The target is a SixA phosphatase family protein from Rhodoblastus, possibly a single domain of it. The binding site lies in the last third of the chain, where helices and neighbouring loops offer both side chains and exposed backbone. The binder is a nanobody, numbered sequentially along its chain, that approaches with its CDR1 and CDR3 loops.

Target: MRRLILFRHAEAIHSSRYRDHERPLTEAGRKEAAEAGARLAESPPQIDLALVSDSQRARETWDNASAALKVAPEARFDRRIYEAERHDLMELVRAQPHSVRTLVMVGHNPALAEFATHFVGRGEPHALKRLGRGFPTGAIALFEIEDVEWRKLRWGDGRLIDLWA

Starting nanobody: QVQLQESGGGLVQAGGSLRLSCAASGNLFNLNLMGWYRQAPGKEREFVAGINRGGSTKYADSVKGRFTISRDNAKNTVYLQMNSLKPEDTAVYYCAVGLNFLRTTEELFLYWGQGTQVTVSS

Predicted complex (target, then binder):
């Protein structure tokens, strides 16, 4: 059993003073991220690796969320996530070693929402309904995956067990 | 929430044609799959045809070559052109929308229309 956790960055400041890559979280966004982290901390098993967009808003989201975790996972900040399309995200996931059991990806819409909607093959009815309505800032989708190597992952392999928004 | 309005059902002679339409409204953000199911009296509901936002299609074997599904993404409307109709096509036809096209099981179809009757006389 593997887990893939998709985590959309929390609310970020909309201001022309910032280049897009440098936009920080709002105060509300920092609170969102911390709450999401508390929920992650209650969800075994332990996270082995976090792949995080290198944008300011994604870094801040992960920093605020991971503060609640009992054991801090390795985090890799990767520019390739910043303006990725859903297929780019899949390539990044497929590149992970099989020793990673629970993977978090912190990224952006529309790519994360598109990834989630194409990755789900089955799931809990309430979670599927929530996904159909959107994937807002600070949202987390929890997927279970049969025990296959990441490099063999296909669209539709995910079972959506919950969606927190 | 999502609402679906089917139209275009009716009575037609065998060998004839009919075109169904389904207009979808509401929050369709993550709902990439639109399709048609049908249910004849005393039978289980069965998949007829589906189409995703990108235009990829899937058909039940019983309708391949006779039915064509299409969609207008700007109007959020799906169409089912039904040619060479047979008495066996008589059913209530339901429009449905869902998450993706990889599987055509009812699980991924989240919203359903009220249905429109199609009757094919011999």
């Amino acid at each position: 059993m593997r887990r893939l956790i998709l985590f959309r960055h929390a609310e970020a400041i909309h201001s022309s003073r910032y280049r897009d890559h440098e936009r920080p979280l709002t105060e509300a966004g920092r609170k969102e991220a911390a709450e999401a982290g508390a929920r992650l901390a209650e969800s075994p098993p332990q996270i082995d690796l976090a792949l995080v967009s290198d944008s300011q808003r994604a870094r801040e989201t992960w920093d605020n969320a991971s503060a609640a975790l009992k054991v801090a996972p390795e985090a890799r900040f990767d520019r390739r996530i910043y303006e990725a399309e859903r297929h780019d995200l899949m390539e990044l996931v497929r590149a992970q070693p099989h020793s990673v059991r629970t993977l978090v990806m912190v990224g952006h819409n529309p790519a994360l929402a598109e990834f989630a909607t194409h990755f789900v093959g089955r799931g809990e009815p309430h979670a599927l309904k929530r996904l159909g309505r959107g994937f807002p800032t600070g949202a987390i989708a929890l997927f279970e995956i049969e025990d296959v190597e990441w490099r063999k992952l296909r669209w539709g392999d995910g079972r959506l067990i919950d969606l927190w928004a | 929430q999502v609402q679906l309005q089917e139209s275009g059902g009716g009575l037609v002679q065998a060998g004839g044609s009919l075109r169904l339409s389904c207009a979808a409204s509401g929050n369709l953000f993550n709902l990439n799959l639109m399709g048609w199911y049908r249910q004849a009296p005393g039978k289980e509901r069965e998949f007829v045809a589906g189409i995703n936002r990108g235009g990829s299609t899937k058909y039940a074997d019983s309708v391949k070559g006779r039915f064509t599904i299409s969609r207008d993404n700007a109007k959020n409307t799906v169409y089912l052109q039904m040619n060479s109709l047979k008495p066996e096509d008589t059913a209530v036809y339901y429009c449905a929308v869902g998450l993706n096209f990889l599987r055509t099981t009812e699980e991924l179809f989240l919203y359903w229309g009220q249905g429109t009757q199609v009757t094919v006389s011999s």

Every structure and every change in binding described here comes from computation, and none has been checked by measurement. Each variant is built on, and compared with, the best design so far, called the template. All replacements are in the binder.

What follows from F29→M + T105→N? In CDR1, F29 lies against the target's G134, while T105 in CDR3 has no lasting contact.

Result: Predicted binding is improved, and both replacements enter the template. M29 only grazes the target's R133 and G134, but N105 hydrogen-bonds to the backbone of its G121. That bond is a plausible cause, although the two replacements are not tested apart.

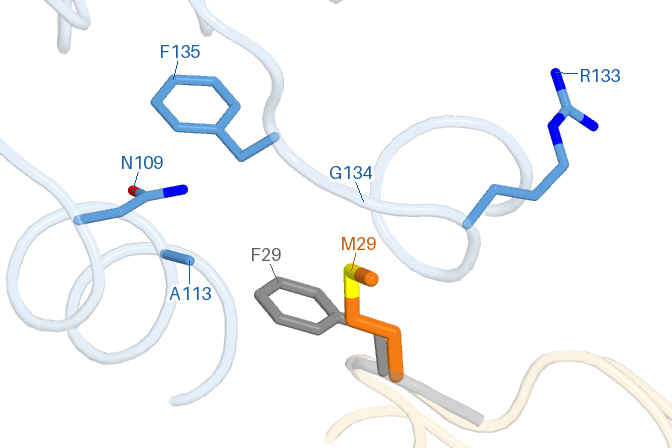
F29→M near the target's R133, G134 and F135, with the old side chain gray, the new one orange and target residues blue. Each close-up shows one of several predicted models, with close polar atoms joined by dashes; a bond that most other predictions lack is treated as absent in the text.

What does E107→T do? This CDR3 glutamate rests against the target's R122 and hydrogen-bonds to the backbone of its G123.

Result: The variant is predicted to bind far more weakly, and cannot be placed reliably on the target. Threonine is shorter and uncharged, so it probably neither reaches that backbone nor complements the arginine.

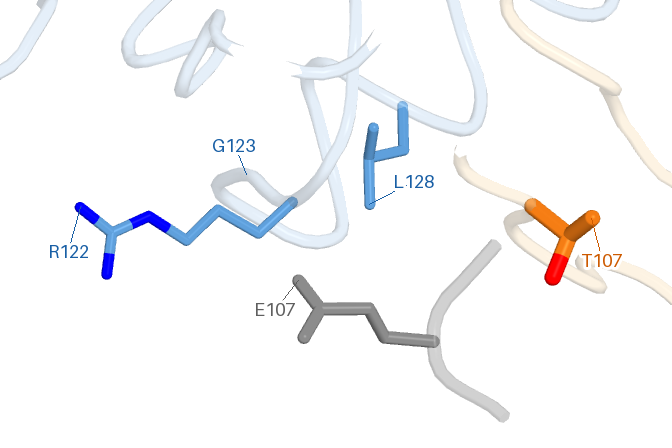
E107→T overlaid on the template's pose, with the target's R122, G123 and L128.

How does N30→G fare? In CDR1, N30 touches the target's T117 and G132 and hydrogen-bonds to the backbone of its L131.

Result: Predicted binding is sharply reduced. G30 merely brushes the target's T117, and the binder's N27 and N100 each lose a hydrogen bond to target backbone. Removing the side chain likely leaves a gap and loosens the loop.

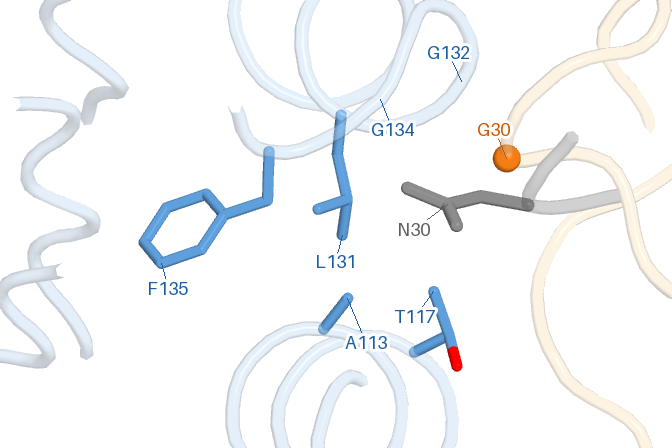
N30→G beside the target's T117, L131 and G132.

What about L102→P + L110→K, both in CDR3? L102 leans on the target's W155, and L110 on its L128 and K129.

Result: Much weaker binding is predicted, with no dependable pose. Proline may distort the loop, and lysine brings positive charge toward a target leucine and lysine. Either could be responsible.

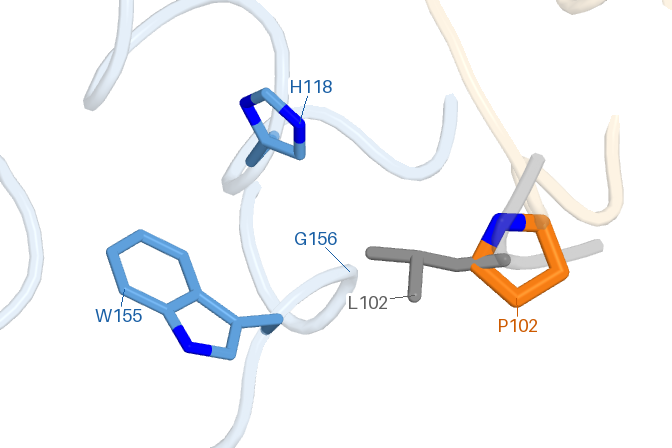
L102→P overlaid on the template's pose, with the target's H118, W155 and G156.

What comes of L31→N + N100→T? L31 in CDR1 covers the target's G132, and N100 in CDR3 hydrogen-bonds to the backbone of its T117 and V120.

Result: Predicted binding falls steeply, and the variant's position is uncertain. Threonine may be unable to reproduce the bonds of the asparagine amide, but the loss of a greasy contact at 31 could also contribute.

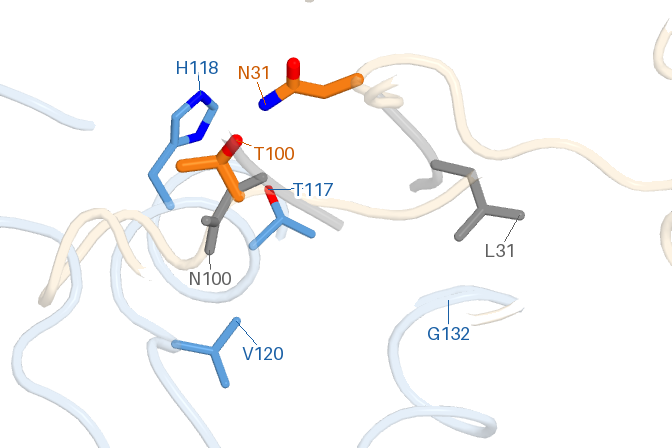
L31→N + N100→T overlaid on the template's pose, with the target's T117, H118, V120 and G132.

Next, what of L99→G + L108→I in CDR3? L99 sits against the target's V120, L128 and L131, and L108 against its V120 and G121.

Result: This pair is predicted to bind far more weakly, and no trustworthy pose emerges. Stripping a leucine from a hydrophobic patch looks the more disruptive change, though isoleucine's different branching may matter too.

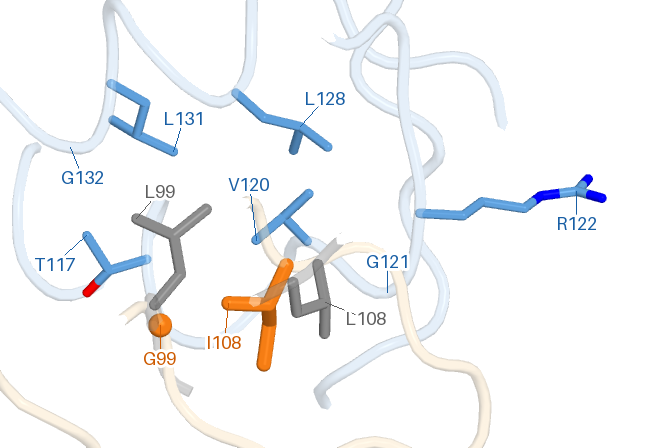
L99→G + L108→I overlaid on the template's pose, with the target's V120, G121, L128 and L131.

Where does N30→M + R53→D lead? N30 still meets the target's T117, G132 and L131 backbone, while R53 in CDR2 makes no steady contact.

Result: The variant is predicted to bind more tightly and becomes the template. M30 spreads across the target's A113, L131, G132 and G134, and the binder's N100 gains a bond to the backbone of target H118, although binder N27 and L31 each give up a contact. A long, flexible, nonpolar side chain seems to fill the space that glycine left empty. D53 stays clear of the target, but an effect of its charge cannot be excluded.

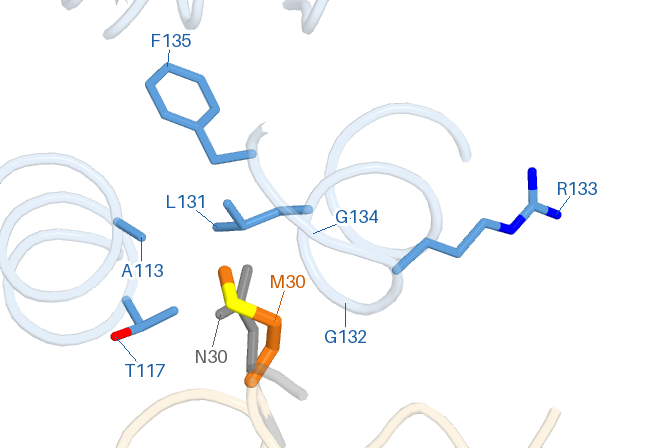
N30→M among the target's A113, L131, G132 and G134.

What happens with L102→Y? The leucine's only partner is the target's W155.

Result: Predicted binding is improved, so Y102 is carried forward. The tyrosine contacts the target's H118 and G156 as well as W155. Its broad ring probably suits these flat neighbours, enough to offset the loss of binder N32's hydrogen bond to target T117 and binder N100's contacts with target H118.

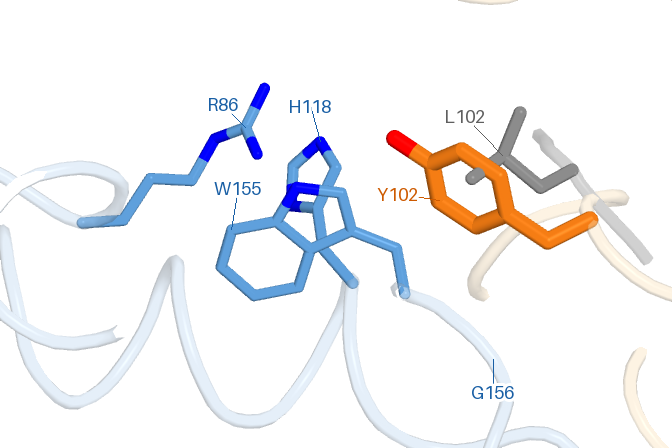
L102→Y with the target's R86, H118, W155 and G156.

And Y111→R? This CDR3 tyrosine lies along the target's K129.

Result: There is a large drop in predicted binding. R111 finds no steady partner, and the binder's E107 loses its hold on the target's R122 and G123. Repulsion between the new arginine and the target's lysine may displace this end of the loop.

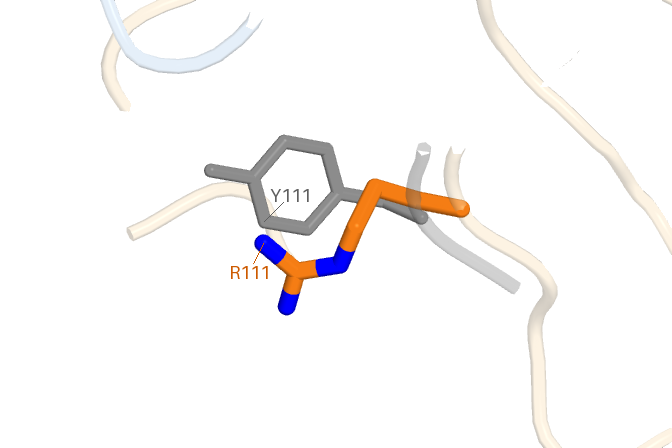
Y111→R with the template overlaid on the variant's pose and no target residue close enough to draw.

What is the effect of N100→R + R103→M? N100 bonds to the backbone of the target's T117 and V120. R103, also in CDR3, touches the target's G121, bonds to its G156 backbone and forms a salt bridge with its D157.

Result: The variant is predicted to bind much more weakly. R100 rests on the target's T117 and H118 without the backbone bonds, and M103 has no lasting contact. Two polar anchors vanish together, so their shares of the loss are unknown.

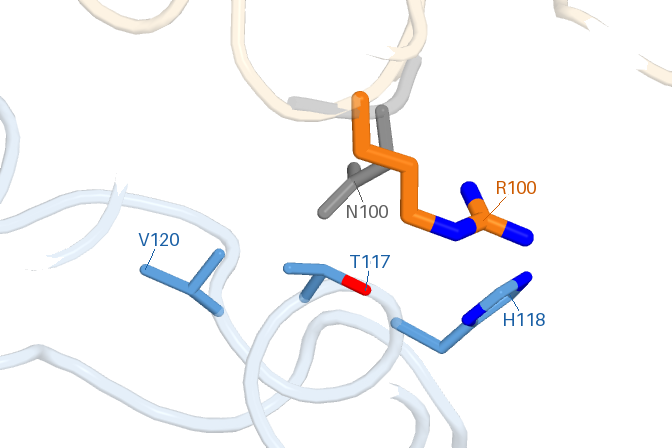
N100→R beside the target's T117, H118 and V120.

How about M30→S + L99→T? M30 spans the target's A113, T117, L131, G132 and G134, and L99 meets its V120 and L131.

Result: Predicted binding is greatly reduced, with no reliable placement. Both new side chains are small and polar, and probably leave the surface around the target's L131 poorly covered.

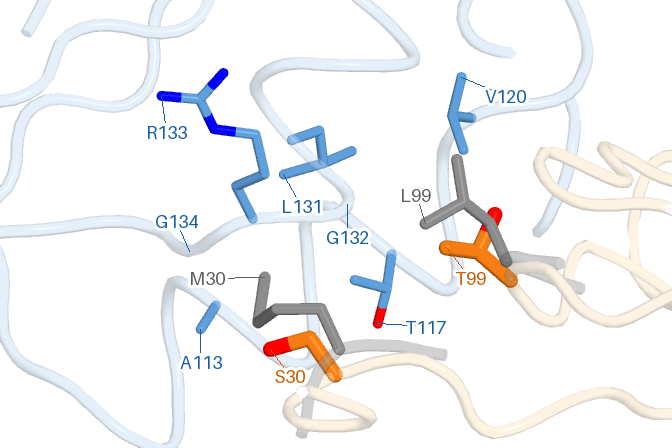
M30→S + L99→T overlaid on the template's pose, with the target's A113, T117, V120 and L131.

What does E107→K bring? The glutamate now touches the target's R122 and L128 and still bonds to its G123 backbone.

Result: Weaker binding is predicted. K107 only skims the target's L128, and regained hydrogen bonds from the binder's N27 and N32 do not compensate. Lysine, like threonine, lacks a carboxylate, which appears to be what this spot beside an arginine favors.

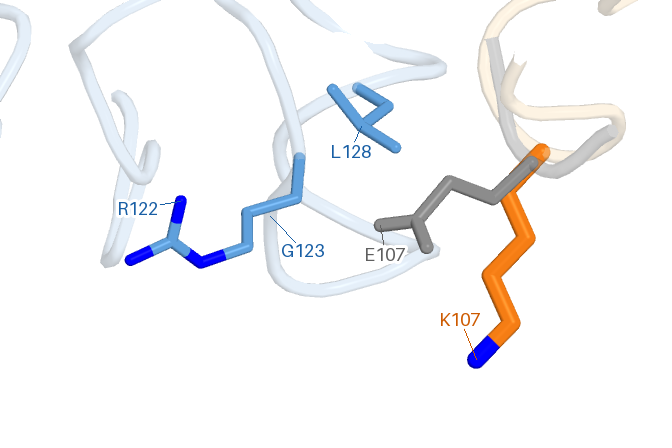
E107→K near the target's R122, G123 and L128.

What follows from Y102→N? The tyrosine lies against the target's H118, W155 and G156.

Result: Predicted binding is reduced. N102 makes only glancing contact with the target's H118 and W155, and the binder's N100 loses its bond to the backbone of target T117. With tyrosine also ahead of leucine, a large aromatic surface seems to be the useful feature here.

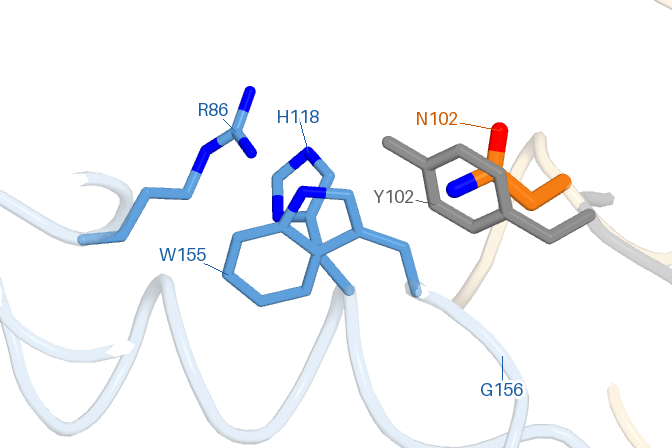
Y102→N with the target's H118, W155 and G156.

What does N32→H do? In the template, this CDR1 asparagine hardly reaches the target's T117.

Result: The variant is predicted to bind more tightly, and H32 joins the template. It hydrogen-bonds to the target's T117 and rests against both T117 and H118, while the binder's N100 regains contact with target H118. The imidazole ring likely supplies extra reach and surface while remaining able to hydrogen-bond.

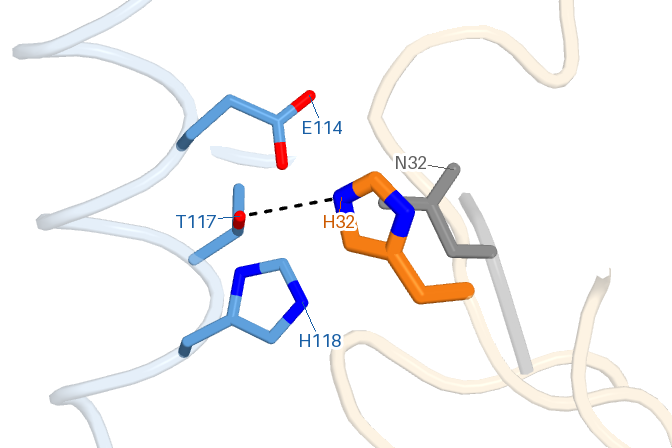
N32→H beside the target's E114, T117 and H118.

What comes of M30→Y + L99→V? M30 covers the target's A113, T117, L131, G132 and G134, and L99 its V120, L128 and L131.

Result: Predicted binding is heavily reduced. Y30 keeps several contacts but loses the target's L131 and G132, V99 only brushes its neighbours, and the salt bridge from binder R103 to target D157 disappears. The ring may be too rigid or the valine too short; the pair cannot tell us which.

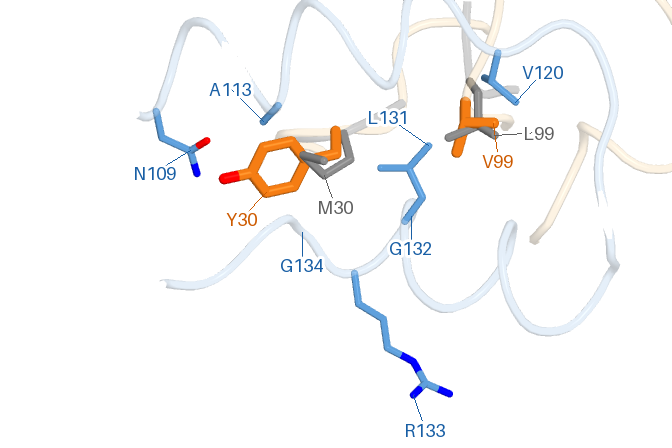
M30→Y + L99→V among the target's A113, V120, L131 and G134.

The best design overall carries F29→M + N30→M + N32→H + R53→D + L102→Y + T105→N. It is predicted to bind far more tightly than the starting nanobody, and its interface is modelled with confidence.

Final nanobody: QVQLQESGGGLVQAGGSLRLSCAASGNLMMLHLMGWYRQAPGKEREFVAGINDGGSTKYADSVKGRFTISRDNAKNTVYLQMNSLKPEDTAVYYCAVGLNFYRTNEELFLYWGQGTQVTVSS

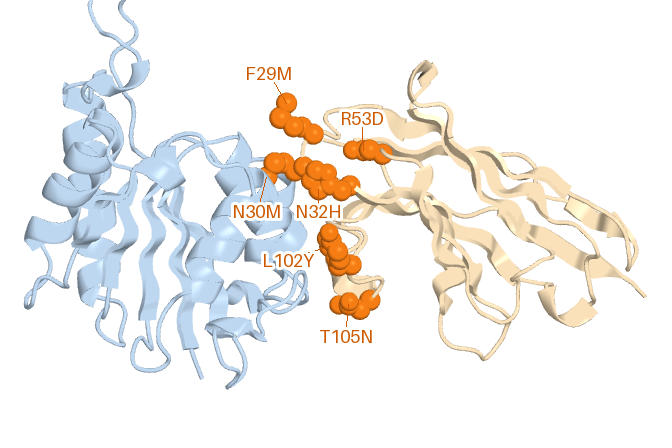
The final complex, with the target pale blue, the binder pale orange and side chains that differ from the start as orange spheres.

What, then, does this target want? The predictions favor nonpolar coverage of its A113, V120, L128 and L131, supplied by a flexible methionine at binder position 30 and leucines at 99, 108 and 110. They favor rings around the target's H118: histidine at 32, bonding to target T117, and tyrosine at 102, which also meets target W155 and, in the final model, hydrogen-bonds to target R86.

Polar CDR3 side chains engage the target's exposed backbone: N100 at T117 and V120, N105 at G121, E107 at G123 beside R122, and R103 at G156, with a salt bridge to D157. The predictions argue against glycine at 30, asparagine at 102, losing the carboxylate at 107, and arginine at 111, even though Y111 is not among the final model's steady contacts. Shrinking L99 or replacing N100 also looks unfavorable, but that evidence, like the case for keeping R103, L108 and L110, comes only from paired replacements.